# Designing a nanobody against a DUF2513 protein

The target, a DUF2513 domain-containing protein from Bacillaceae: MKLNHDCVRALLLVVEDDTSGGYLFLRHLKAAPSLSAYSDDEILYTASKLREAGFVHAKPVRGSNKIMDMVISEITWEGHEFLDNIRDHKVWKATKEATSKVASTSITIVADVAKSYISKKLGLS

The starting binder, a 126-residue nanobody: QVQLQESGGGLVQAGGSLTLSCAVSGLTDSTIALGWFRQAPGKEREFVAAIRLKRGRTYYTDSVKGRFTISRDNAKNTVFLQMNSLKPEDTAVYYCAAKVYIFAASGGLRAVIWYWGQGTQVTVSS

Computed backbone of the complex, before any changes:
């Protein structure tokens, strides 16, 4: 499955906005309007890639040999640094355009591009 | 503009404790987090601890987890760093810091930057 970067951003925003104080399961993520267009498999894949990148603390729930749920407890410090950079819509659009030109679609590459764009706009442009 | 003033640094023996304080003024809705960085001689400034203002979540670099505690007194706009079980490698200048969104007057430009205070020296002797 190909990583959908818009799903990455939307998922982080949903986790950040959650006021329940508890863990977020797939059923909670699906209920968010901003995630309603993504399939269960796409949401789970996105959450697993965020976990692998170190941007969220989460635990997979496995059945047989398949991830059935992801239990998200929090956004990490690194996840917040990424989200803070990409929250601005203009930064996000520019980041997606720049990353479309590289072979890798990894979250860490997207994060590096967003950080570089902000640095350039502040001091070098 | 955010202003930050650290206090509480000093000389302490290894295994000892110290509390740093930071008086913060000029907070706005654009202030995202408050925290502490440190810089040892000949090294780059490194992240130590932070508290995000929206929900009060705290974060620590691995080397200080379980020994350092960041806290905030909302009524006085003061941030604290309680440092326990201090080690010689904790010796550094400690900077209070604020993470802030910057908005352009034309509206659309976003920047995310850290402001730092002047720093306070912490020296841990063996």

Numbering runs sequentially along each chain, not by an antibody scheme. All structures and binding outcomes here come from prediction rather than experiment.

The site is largely helical and combines the target's aromatic W77 and H80 with acidic residues such as E16 and D84. Initially, binder F47, A50, Y59 and W114 surround W77, while binder R52 and K99 form salt bridges to D84. Each candidate is compared with the parent sequence, the best design so far.

## 1. R52Y

R52Y appears to lower predicted affinity. In the parent, this CDR2 arginine forms salt bridges with target E16 and D84 and hydrogen-bonds to H80. Tyrosine yields no reliable binding geometry, perhaps because a neutral ring cannot replace the charge pairing.

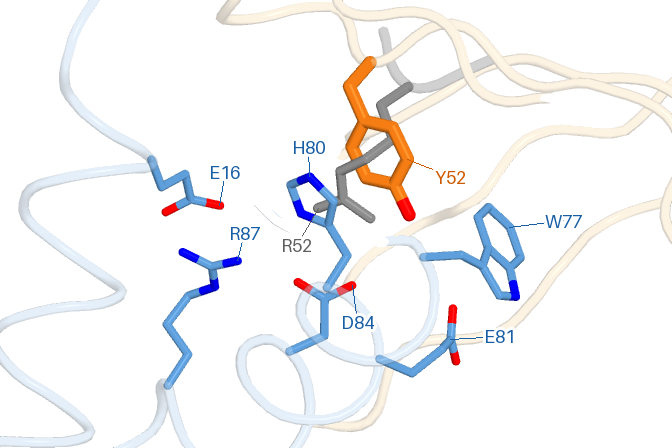
R52Y near target E16, H80 and D84, with the old side chain gray, the new one orange and target residues blue. The close-ups each come from a single predicted structure, whose polar contacts are dashed; only those that persist from model to model count as bonds in the text.

## 2. R55G

The predicted effect of R55G is strongly favorable, and it enters the parent sequence. The CDR2 arginine hydrogen-bonds to the target backbone at E16, D17 and D18, whereas glycine makes no lasting contact. Meanwhile CDR3 contacts shift, with binder G108 reaching target K90 and L109 reaching V91. Releasing CDR2 may let the binder settle better.

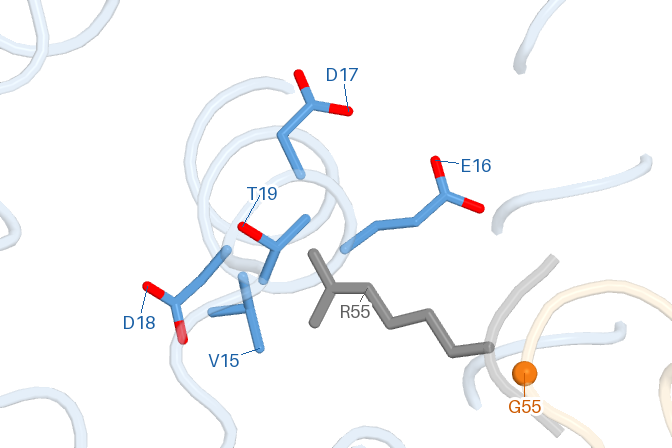
R55G beside target E16, D17 and D18.

## 3. I32N + K99H + Y101Q + R110K

With I32N + K99H + Y101Q + R110K, predicted affinity falls far below the parent's, and the binder has no dependable placement. The original residues meet target E81, D84, R87 and D88. Losing K99's salt bridges to E81 and D84 is a plausible cause, but no mutation is isolated.

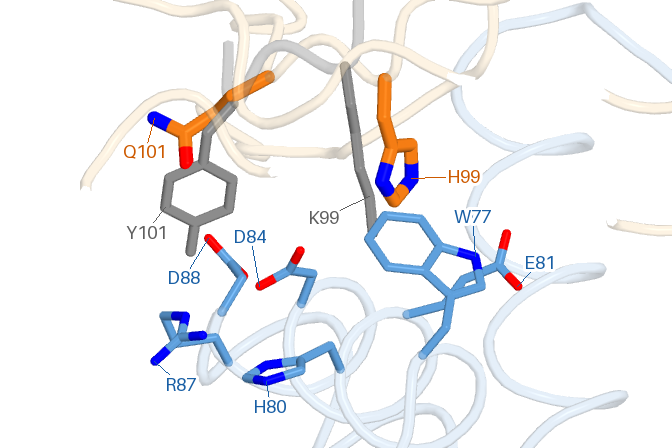
K99H and Y101Q near target E81, D84 and R87.

## 4. Y101D

After Y101D, the binder is expected to bind much more loosely. The CDR3 tyrosine lies against target R87, while aspartate holds no stable contact. It is probably too short, and its charge may be unwelcome near target D84 and D88.

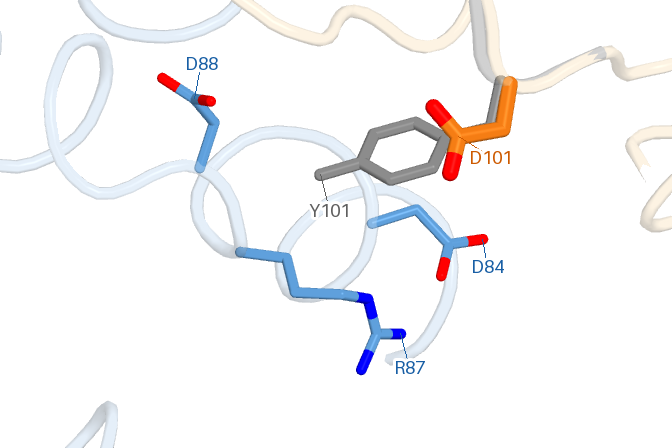
Y101D with target D84, R87 and D88.

## 5. R52S + Y101S + R110K + V112A

Given R52S + Y101S + R110K + V112A, modelled binding drops sharply, with no credible docking arrangement. The serines remove side chains that engage target H80, D84 and R87, and alanine trims another that touches D84. Earlier substitutions make positions 52 and 101 suspects, though blame cannot be divided.

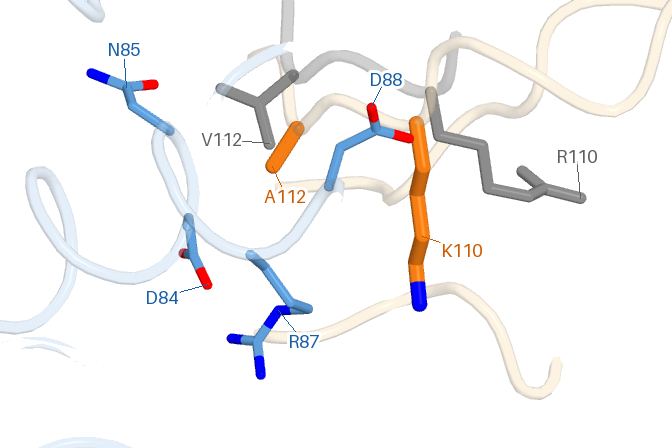
R110K and V112A near target D84, N85 and D88.

## 6. V112P

V112P greatly boosts predicted affinity and is carried forward. Valine touches target D84, and proline extends this contact to N85. Binder R52 and Y59 also gain hydrogen bonds, to target H80 and the I75 backbone respectively. Proline restricts backbone rotation, so it may hold CDR3 in a shape suited to this helix.

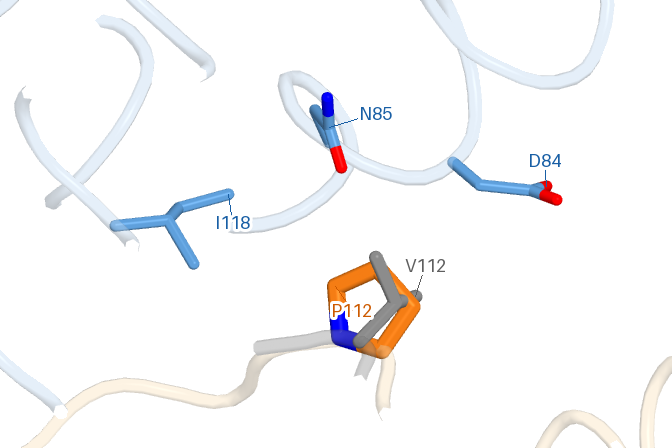
V112P beside target D84 and N85.

## 7. R57Q

R57Q seems to leave predicted affinity where it is, so the parent stays. The CDR2 arginine pairs with target E74, and glutamine gives up that contact. This salt bridge apparently contributes little, as is common when water competes for the charges.

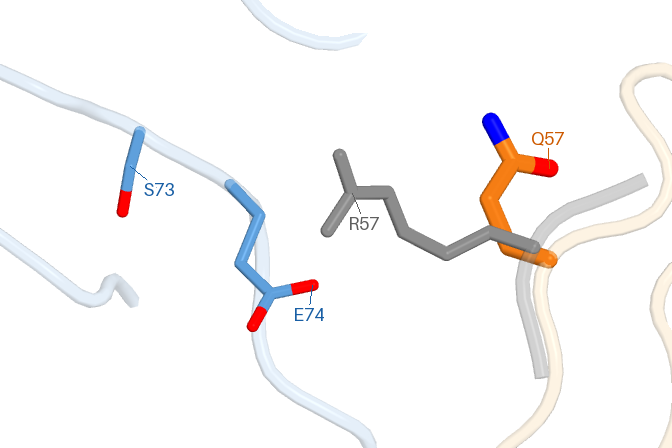
R57Q near target S73 and E74.

## 8. L109F

The computed effect of L109F is neutral, and leucine is kept. It contacts target V91, Y117 and K121; the larger ring adds K90 and I118. However, binder G108 loses its hydrogen bond to K90 and A111 leaves target L122, so gains and losses may cancel.

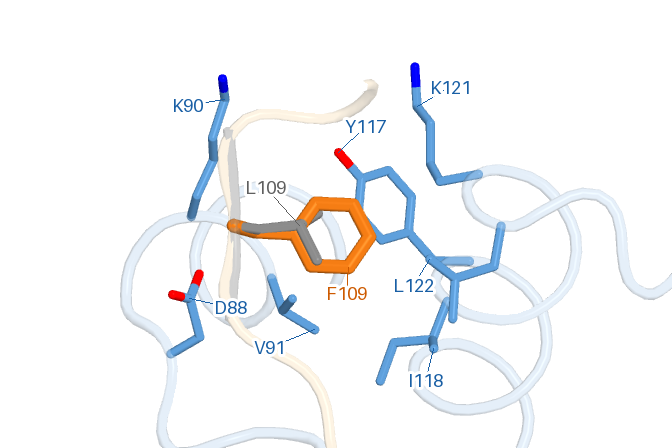
L109F among target K90, V91, Y117, I118 and K121.

## 9. R52L

R52L brings a large predicted decline from the parent. Leucine only grazes target W77 and H80, abandoning arginine's salt bridges to E16 and D84 and its hydrogen bond to H80. Together with R52Y, this suggests that the position needs reach and positive charge, despite the nearby target R87.

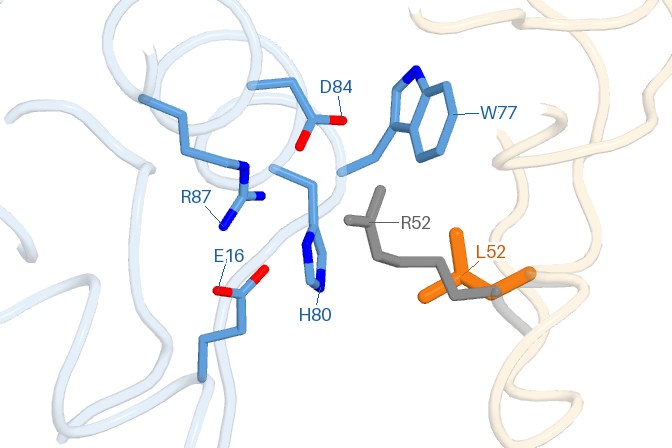
R52L near target E16, W77, H80 and D84.

## 10. Y59D

After Y59D, predicted binding is far weaker, and the complex has no well-defined arrangement. This CDR2 tyrosine rests on target T76, W77 and H80 and hydrogen-bonds to H80 and the I75 backbone. A short, charged aspartate presumably cannot cover that aromatic patch.

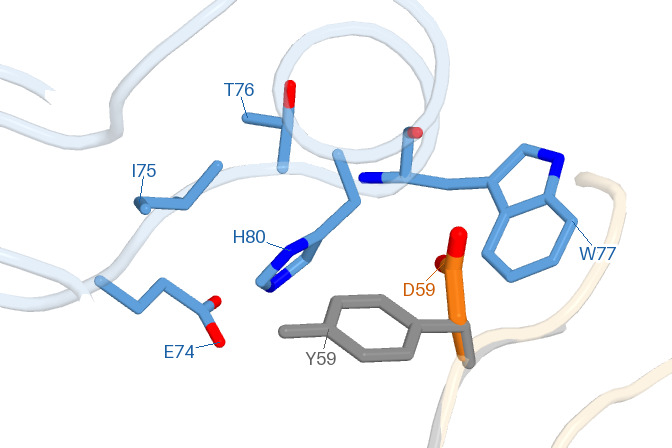
Y59D laid onto the parent's pose, beside target I75, T76, W77 and H80.

## 11. D29E + G107L + R110S + W114R

Given D29E + G107L + R110S + W114R, modelled binding rises, and all four join the parent sequence. In CDR3, R114 trades tryptophan's packing on target W77 for a salt bridge to E81. L107 turns glycine's faint contacts into packing on target K121 and a backbone hydrogen bond to K90. S110 keeps the backbone bond to target D88, while CDR1 position 29 stays disengaged. Positions 107 and 114 are plausible contributors, but neither is tested alone here.

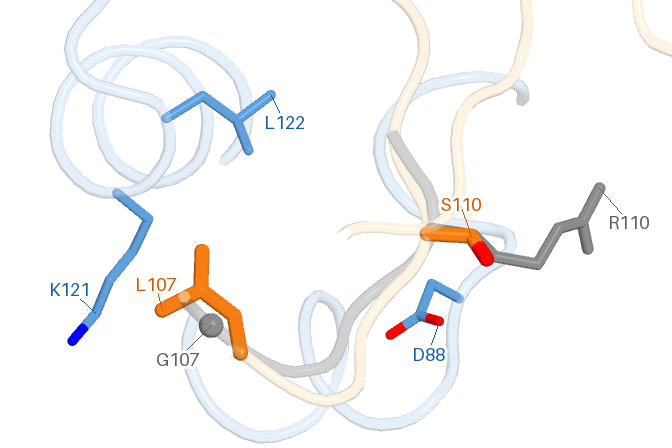
G107L and R110S near target D88, K121 and L122.

## 12. P112Y

P112Y severely compromises predicted affinity. Tyrosine still touches target D84 and adds a hydrogen bond to R87, but loses N85. Binder I32, R52 and Y101 also give up contacts with the target. The bulky ring may unsettle a region that compact proline organizes.

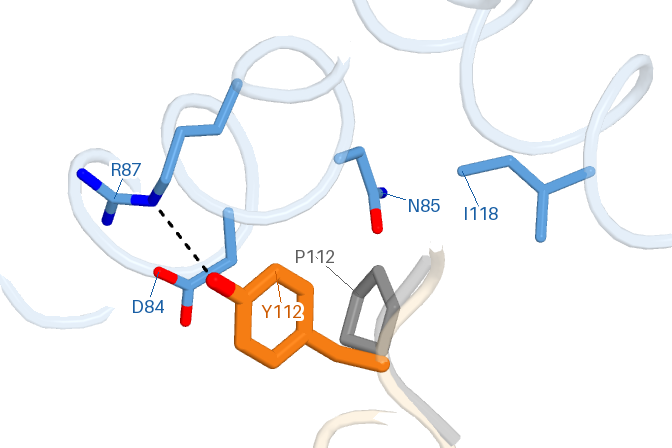
P112Y with target D84, N85 and R87.

## 13. L107Q

L107Q appears to leave computed affinity unchanged, so leucine remains. Glutamine preserves the backbone hydrogen bond to target K90 and the packing on K121. A strictly hydrophobic side chain therefore seems unnecessary here.

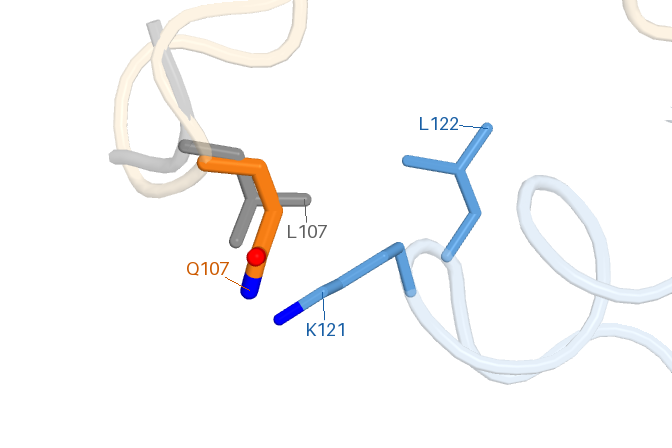
L107Q beside target K121 and L122.

## 14. Y59L + L107F + L109Y + R114Q

The predicted effect of Y59L + L107F + L109Y + R114Q is strongly detrimental. Of tyrosine's target partners, L59 touches only H80, and Q114 loses the salt bridge to target E81. F107 exchanges target K90 and K121 for L122, while Y109 retains K90 and V91. Any of the losses could be responsible.

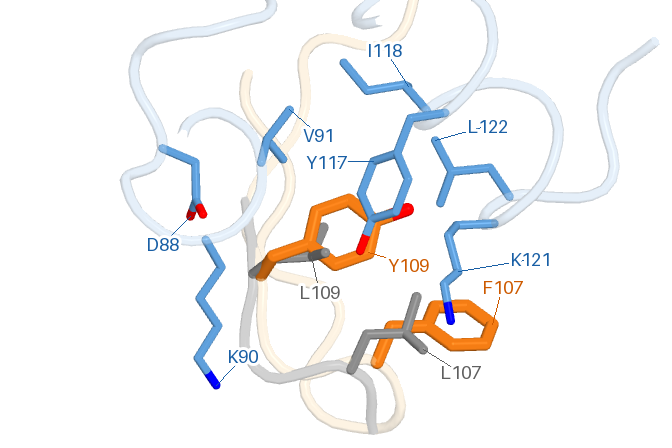
L109Y and L107F near target K90, V91, K121 and L122.

## 15. S110Y

S110Y shows no predicted departure from the parent, which is retained. Tyrosine adds packing against target D88, but the hydrogen bond to that residue comes from the binder's backbone and persists. The side chain seems secondary.

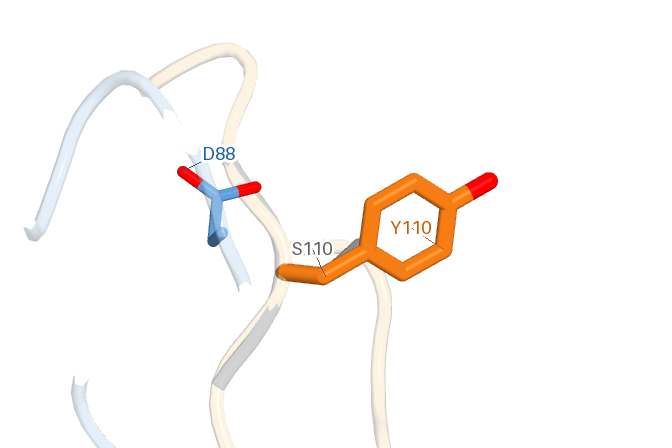
S110Y beside target D88.

## 16. Y59R + L107M + S110Y + P112T

After Y59R + L107M + S110Y + P112T, the binder is predicted to bind far more loosely, with no trustworthy placement. S110Y is tolerated alone, and position 107 accepts glutamine. Suspicion therefore falls on removing Y59 from target W77 and H80, and P112 from D84 and N85, without separating the two.

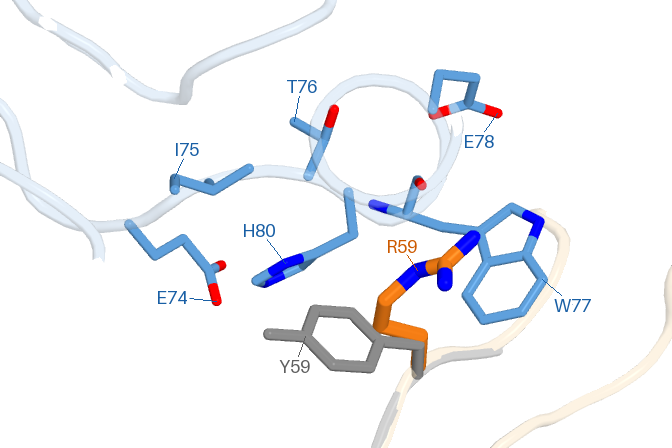
Y59R laid onto the parent's pose, near target T76, W77 and H80.

## 17. S110T

Given S110T, modelled binding stays level, and serine is kept. Threonine maintains the backbone hydrogen bond to target D88. Binder Y101 rearranges its contacts among target D84, R87 and D88 without evident benefit.

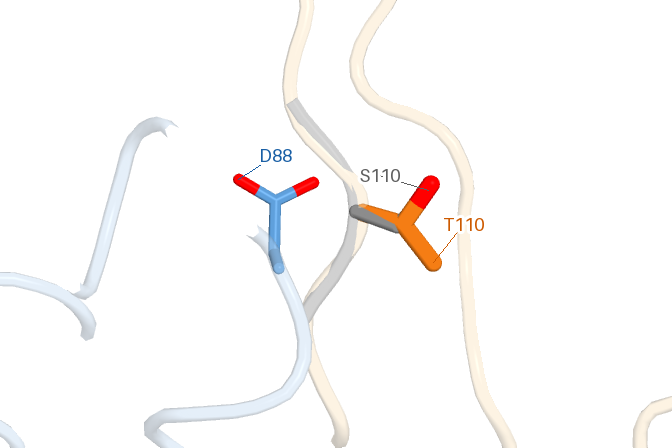
S110T beside target D88.

## What this target favors

The best design is candidate 11: QVQLQESGGGLVQAGGSLTLSCAVSGLTESTIALGWFRQAPGKEREFVAAIRLKGGRTYYTDSVKGRFTISRDNAKNTVFLQMNSLKPEDTAVYYCAAKVYIFAASLGLSAPIRYWGQGTQVTVSS

It carries D29E + R55G + G107L + R110S + V112P + W114R. Its interface is modelled with confidence, and it is predicted to bind far better than the starting nanobody.

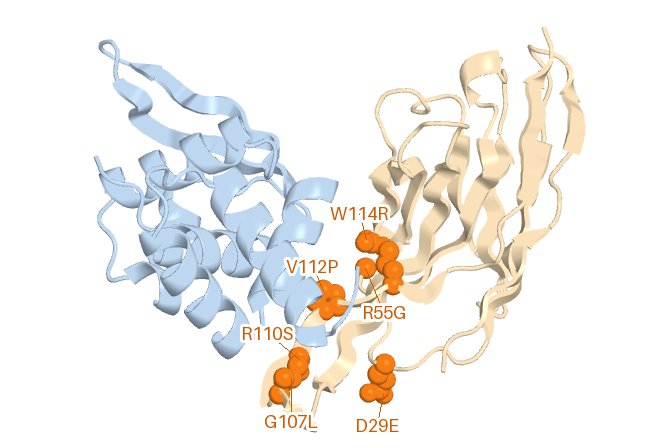
The final complex, with the target pale blue, the binder pale orange and side chains that differ from the start as orange spheres.

The predictions favor aromatic cover and positive charge at the center of the site. Binder Y59 covers target W77 and H80, with F47 and A50 also against W77, and binder Y101 lies against target R87. Binder R52, K99 and R114 meet the target's acidic E81 and D84, although only R52 is tested by single mutations.

The predictions also favor glycine over arginine at binder position 55, and compact proline at 112 against target D84 and N85. Binder positions 57, 107, 109 and 110 are more permissive, with 107 and 110 hydrogen-bonding through their backbones.

The changes to avoid are neutral replacements for R52, aspartate at 59 or 101, and a bulky ring at 112. Added contact alone, as with L109F or S110Y, does not ensure higher predicted affinity.